A nanobody against phage protein GP46, side chain by side chain

A leucine sat on a helix of GP46, a phage protein from Bacteroidota, with the starting nanobody's second binding loop gathered around it. Let's look at that leucine and its neighbours, and ask what kind of surface suited them. Nothing here was tested at the bench: the structures and all the effects on binding were predicted by a model.

Here is the target sequence: MRYLVIDAAMSGTGIRNKYEGGYINPEDLSLSLAIRQRLNAWLSKYENEHYNNFADDNIINELDQEGKEIALMIKSELMVVKIEYFSDARLTTEII

And here is the starting nanobody: EVQLVESGGGLVQAGGSLRLSCVASGIYGAENWMAWYRQPPGNERDWVATIFQNWAVDADSVKGRFTVSRDNAKNTLYLQMNSLEPEDTATYYCWDNYGVIWGQGTLVTVSS

Predicted complex (target, then binder):
């Protein structure tokens, strides 16, 4: 059983193993192109906020909600997986 | 034991609408995850839409046309399908985090 963490760490892929460590290439999980494109766009937007020192709470709230939505989409496609969402801006974890 | 029963399918013309229902019974755990999947004739089962707690996500292929919702008092999941296309023809299944087996599903046929 995979246990994944969705996060927006700079230089990451958006998806990492919780216990084994390491980032997973979304293509190796056979995720749909739509999810992979959503994930990449989200990572880029979140990276911009890293450079802005997470100064705008409204933008961060929207990005964290989008990140949780992406995590739920990944769980829905994979079905047999445990997923957490980790907010890089808030350093918080939510089980999805 | 959790039991899921889908209904509301039928034959509809392209451009039409249908509302599917999924009644869940039995004992639930703490998870608030329920989803719709579909299996087109001769194809693999595809994810359609998921509701979790009080928010939802849907597949790009149905975005803007299908809406998933839930009535927690009735333990019922709904799928409102608008602007139906022939490519939406499939057997539709609901599933939750405790679902061990798929139900029989409900057949939706969209004619051109």
């Amino acid at each position: 059983m995979r246990y994944l963490v969705i996060d927006a760490a700079m230089s990451g892929t958006g998806i990492r193993n919780k216990y084994e460590g390491g980032y997973i290439n979304p293509e190796d999980l056979s995720l749909s192109l739509a999810i992979r494109q959503r994930l990449n766009a989200w990572l880029s937007k979140y990276e911009n906020e890293h450079y802005n020192n997470f100064a705008d709470d409204n933008i961060i709230n929207e990005l964290d909600q989008e990140g949780k939505e992406i995590a739920l989409m990944i769980k829905s496609e994979l079905m047999v997986v445990k997923i957490e969402y980790f907010s890089d801006a808030r350093l918080t974890t939510e089980i999805i | 034991e959790v039991q899921l029963v889908e209904s509301g399918g039928g034959l509809v013309q392209a451009g039409g609408s249908l509302r599917l229902s999924c009644v869940a019974s039995g004992i639930y755990g703490a998870e608030n995850w329920m989803a719709w999947y579909r299996q087109p004739p001769g194809n693999e089962r595809d994810w359609v839409a998921t509701i979790f707690q009080n928010w939802a996500v849907d597949a790009d292929s149905v975005k803007g046309r299908f809406t998933v919702s839930r009535d927690n008092a009735k333990n019922t999941l709904y799928l409102q399908m608008n602007s139906l296309e022939p490519e939406d023809t499939a057997t539709y299944y609901c599933w939750d985090n405790y679902g061990v087996i798929w139900g029989q599903g409900t057949l939706v046929t969209v004619s051109s």

Residues are numbered sequentially along each chain, not by an antibody scheme. Our leucine was target L72, on a helical face that also offered K68, E69, M73, K75, S76 and E77. Target M79 and I96 lay in loops nearby.

On the binder, T50, F52, W55 and V57 of CDR2 all leaned on L72, while W33 of CDR1 rested against target S76. The framework joined in too. Binder W47 covered target M73, S76 and E77, and binder Y37 hydrogen-bonded to the backbone of S76. Y37 also met target M79, as did binder W95 and W102. Each variant was compared with its parent, meaning the best design up to that point.

We begin with W33→S, in CDR1. This variant was predicted to underperform the parent by a wide margin. The tryptophan had lain against target S76, and with serine there the model could not settle on a bound arrangement. Serine offers only a fraction of an indole's surface, so the substitution probably left a gap beside the helix. The starting design remained the parent.

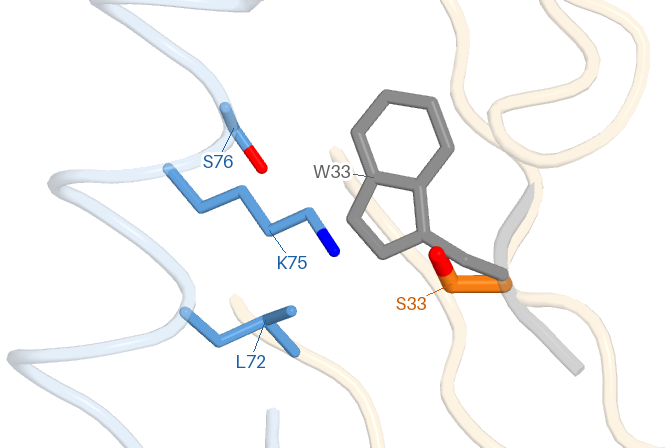
W33→S laid onto the parent's pose near target L72, K75 and S76, with the old side chain gray, the new one orange and target residues blue. Dashes in these pictures mark polar contacts in a single prediction; only those that persist from model to model count as bonds in the text.

With F52→L in place, in CDR2, predicted binding fell. Phenylalanine had touched both L72 and I96 of the target, whereas leucine only grazed I96. Binder W55 picked up a contact with I96, apparently without making up the difference. In these surroundings the smaller side chain seemed to lack the reach, and it was not kept.

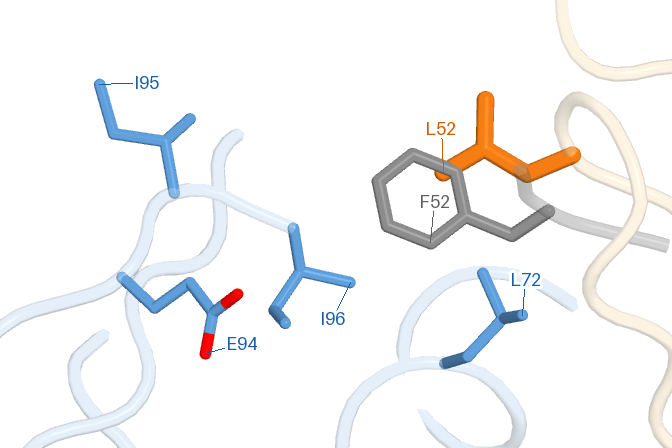
F52→L beside target L72, E94, I95 and I96.

Here's the takeaway for T50→K, also in CDR2: computed binding deteriorated sharply. Threonine had been doing double duty, nestling against target L72 and hydrogen-bonding to target S76. The lysine variant had no reliable placement on the target. A long, charged side chain was presumably hard to accommodate in a spot that a short, neutral one had filled.

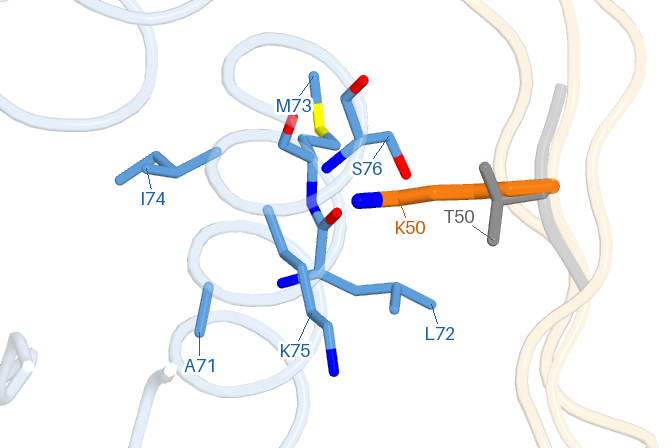
T50→K laid onto the parent's pose, facing the target stretch from A71 to S76.

The next variant combined T50→D and F52→W with N97→I in CDR3, and it was predicted to do far worse than the parent. No trustworthy complex emerged. The original residues had supplied the hydrogen bond to target S76, contacts with L72 and I96, and, from N97, a faint touch on target K75. Burying an aspartate beside a leucine could be costly, but with three substitutions together we cannot assign the blame.

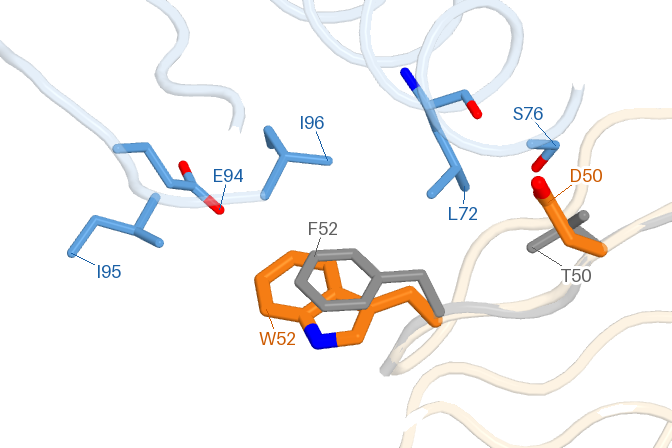
F52→W and T50→D laid onto the parent's pose near target L72, S76 and I96.

With V57→H in CDR2, modelled binding dropped steeply. Valine had fitted against target E69, L72 and M73, and the histidine variant could not be positioned with any certainty. Histidine is both larger and more polar, and either property might have upset this largely greasy patch. The parent stayed as it was.

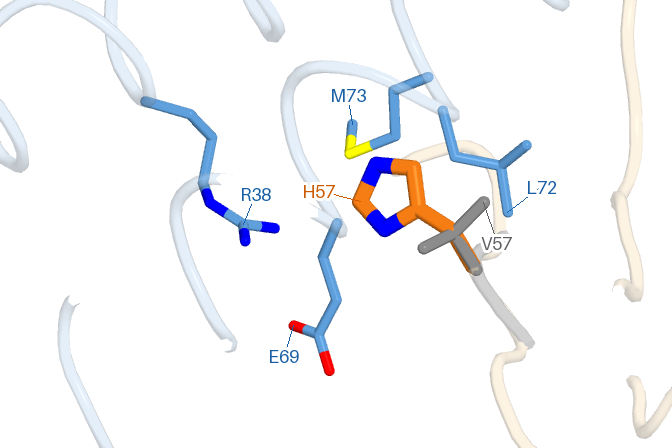
V57→H laid onto the parent's pose, with target R38, E69, L72 and M73.

Now take E31→D, F52→W and Q53→F together. The takeaway was that predicted binding declined. Binder position 31 had no lasting contact either way, and F53 gave up the glutamine's light touch on target E94. W52 reached E94 while holding L72 and I96, and binder N97 gained a hydrogen bond to target K75. Meanwhile binder W55 left L72 and picked up target Q65. The new contacts may not have paid for that loss at the centre of the site, and the set was dropped.

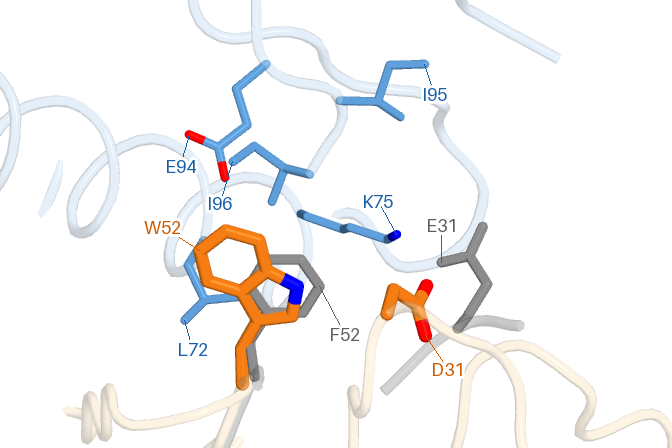
F52→W and E31→D, with target L72, K75, E94 and I96.

Another variant brought together F52→L, D58→T and W95→L; it ranked far below the parent in predicted binding, and its position on the target was uncertain. Binder D58 had only brushed target M73, but W95, in CDR3, had lain against target M79. Shrinking both aromatics may have thinned the interface in two places at once, although the separate costs are unknown.

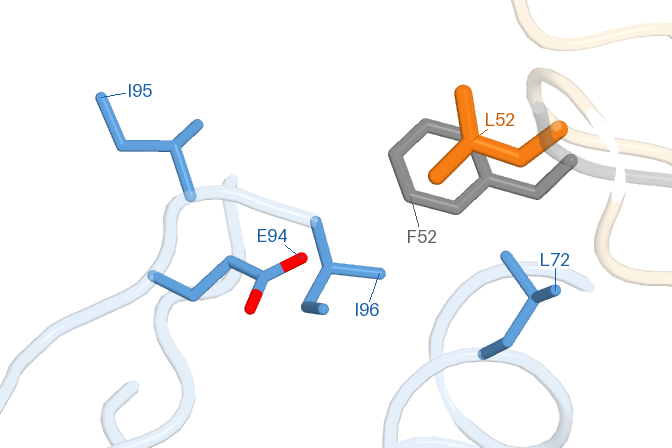
F52→L, shown with target L72, E94, I95 and I96.

With Y28→T, F52→L and Q53→G in place, computed binding fell a long way, and no dependable pose was found. Binder Y28 had made no persistent contact, and Q53 had merely skimmed target E94, so the contacts hardly explain why this was so much worse than F52→L alone. Glycine can loosen a loop, but that is only a guess here.

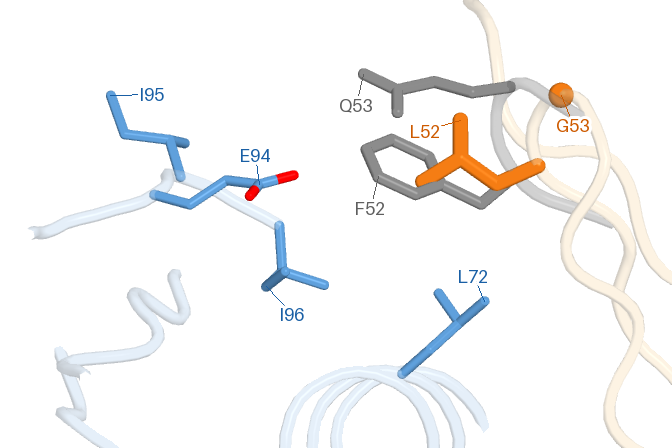
F52→L and Q53→G near target L72, E94, I95 and I96.

What about V57→F? Predicted binding deteriorated badly. Valine's fit against target E69, L72 and M73 gave way to a complex the model could not resolve. Phenylalanine is thoroughly hydrophobic, so polarity could not be the complaint this time. Taken with the histidine result, this suggested that position 57 had too little room for a ring.

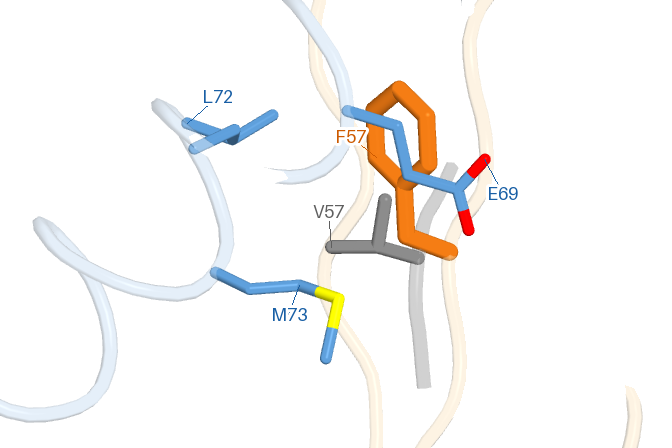
V57→F against target E69, L72 and M73.

Then came W55→H, and the variant was predicted to fall far short of the parent. Tryptophan had stretched across target K68, E69 and L72, while histidine yielded no convincing binding mode. Lysine and glutamate have hydrocarbon stems beneath their charges, and a nonpolar side chain can lie along them. A short, polar ring was probably a poor cover for that surface.

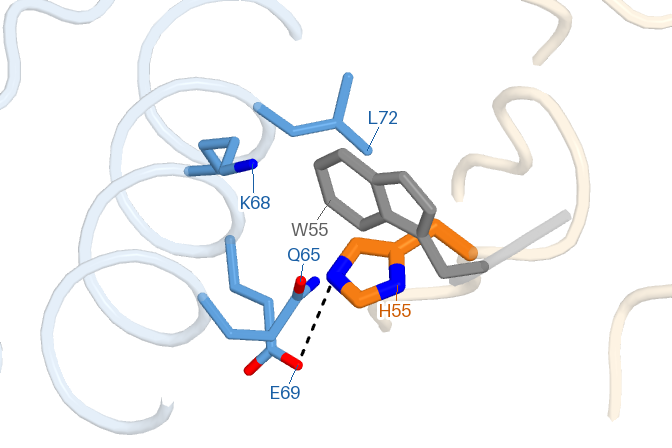
W55→H near target Q65, K68, E69 and L72.

With F52→W on its own, modelled binding went down. The tryptophan kept phenylalanine's contacts with target L72 and I96, but binder W55 lost target E69 and gained Q65. Both resolved complexes carrying W52 had therefore altered the contacts of W55, which hinted that these two large rings crowded each other. The starting design was still the parent.

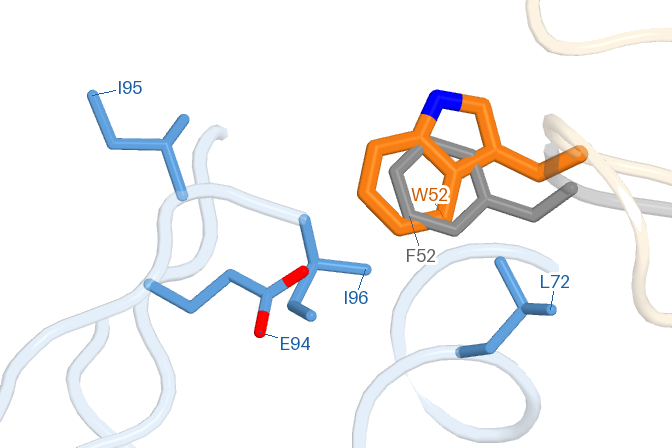
F52→W beside target L72, E94, I95 and I96.

Here's the takeaway for Y28→D, F52→L and W55→M: predicted binding improved, and this variant became the parent. Binder D28 made no steady contact. M55 covered target K68, E69 and L72 just as tryptophan had, and L52 now held both L72 and I96. Remember that F52→L alone had lost ground. Perhaps a flexible, nonpolar methionine let the leucine settle where a rigid tryptophan had not. The partners were the same as in the parent, though, and the gain belonged to the three substitutions as a set.

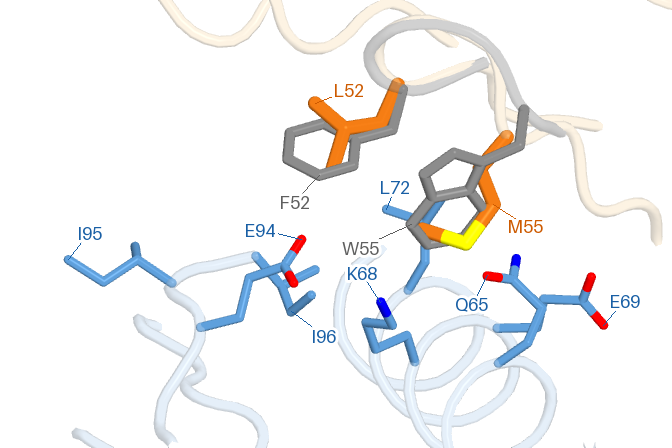
W55→M and F52→L, with target K68, E69, L72 and I96 among the residues drawn.

On that background came N32→D, W33→F and A56→T, and the variant was predicted to outperform its parent. In that parent, binder W33 had been resting on target K75. F33 touched L72, K75 and S76, while positions 32 and 56 had no stable contact before or after. A compact ring may have seated better on the helix while keeping the surface that serine lacked. That substitution was never tested alone, and all three were carried forward.

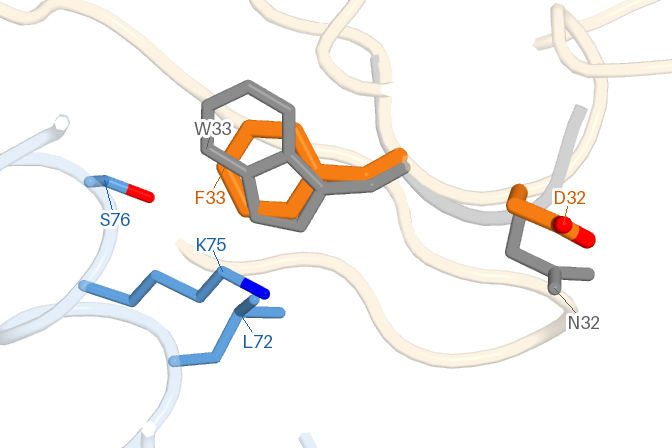
W33→F and N32→D near target L72, K75 and S76.

With A30→K added in CDR1, computed binding rose. Neither the alanine nor the lysine held a contact with the target. Elsewhere, however, binder D32 formed a salt bridge with target K75, and binder N97 hydrogen-bonded to the backbone of target M79. The effect was apparently indirect, perhaps a small adjustment of the loops. This variant became the parent.

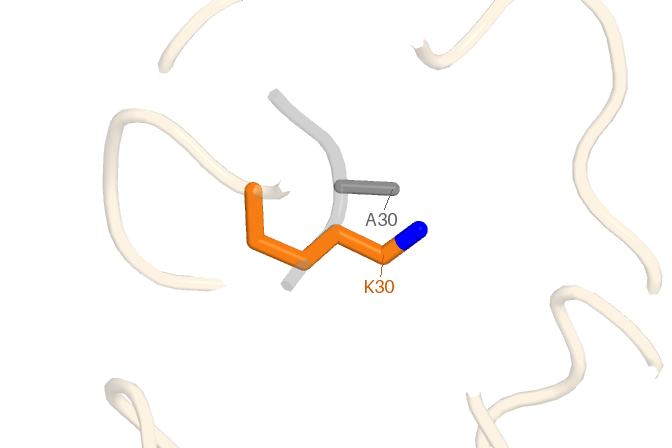
A30→K, with no target residue close enough to be drawn.

For F33→W, T50→I and L52→R, the takeaway was that predicted binding deteriorated severely, with no credible pose. All three original residues had touched target L72. Isoleucine removed the hydroxyl that bonded to S76, arginine brought a charge to the hydrophobic L72 and I96 patch, and tryptophan restored bulk at position 33. Any of these could have contributed, and none was kept.

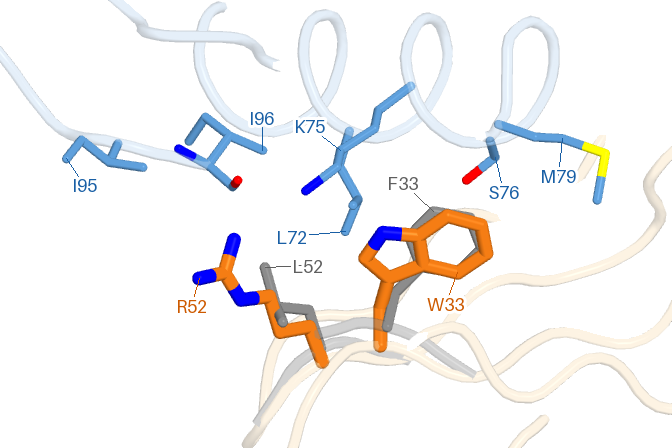
F33→W and L52→R laid onto the parent's pose near target L72, K75, S76 and I96.

A further variant carried F33→Y, T50→L and N97→D, and it was predicted to underperform the parent heavily. L50 touched target L72, M73 and S76 but could not make threonine's hydrogen bond; Y33 bonded to S76 instead. D97 traded the backbone bond at M79 for a salt bridge with target K75, and binder D32 lost its own. Binder L52 and V57 both came away from L72. So the new polar contacts merely replaced old ones, while the bulkier leucine may have propped CDR2 off the helix. The parent was retained.

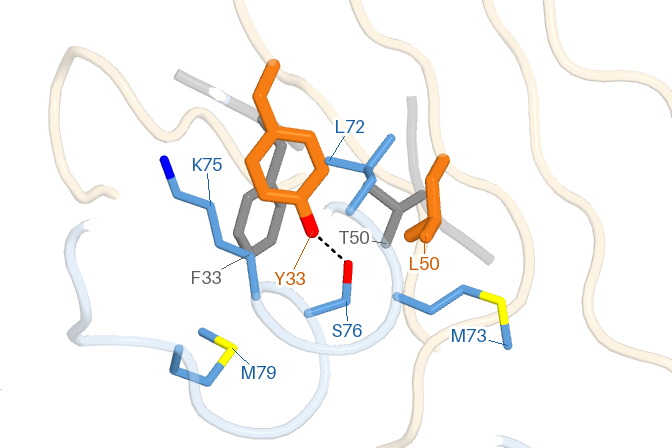
F33→Y and T50→L, with target L72, M73, K75, S76 and M79.

The best design overall was the one completed by A30→K, which also carried Y28→D, N32→D, W33→F, F52→L, W55→M and A56→T. Its predicted binding was far better than the starting design's, and the model was confident of its interface.

Here is its sequence: EVQLVESGGGLVQAGGSLRLSCVASGIDGKEDFMAWYRQPPGNERDWVATILQNMTVDADSVKGRFTVSRDNAKNTLYLQMNSLEPEDTATYYCWDNYGVIWGQGTLVTVSS

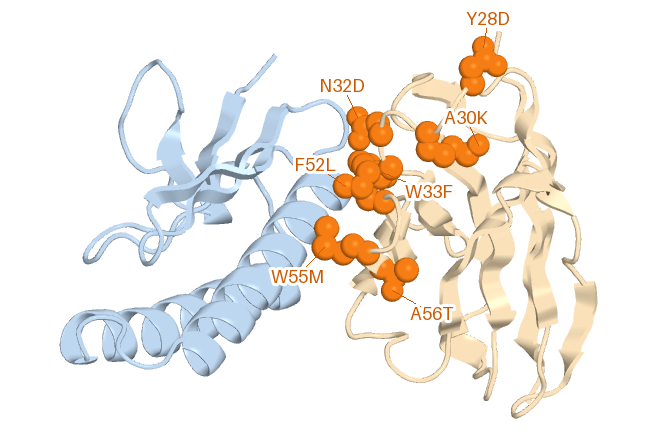
The whole final complex, with the target pale blue, the binder pale orange and the side chains that differ from the start as orange spheres.

So what did this target want? The predictions favored a close, mostly nonpolar fit around target L72, made by binder F33, L52, M55 and V57, with L52 also reaching I96. Positions 52 and 55 were best chosen together. Position 50 favored a small threonine that hydrogen-bonded to target S76. At the rim, the best model paired binder D32 with target K75 and binder N97 with the backbone of M79. Binder Y37, W47, W95 and W102 stayed around target S76 and M79, though none was tested alone.

The predictions argued against lysine at 50, a ring at 57, serine at 33, histidine at 55, and tryptophan at 52 beside W55. Above all, they disfavored gaining contacts at the edge while loosening the hold on L72.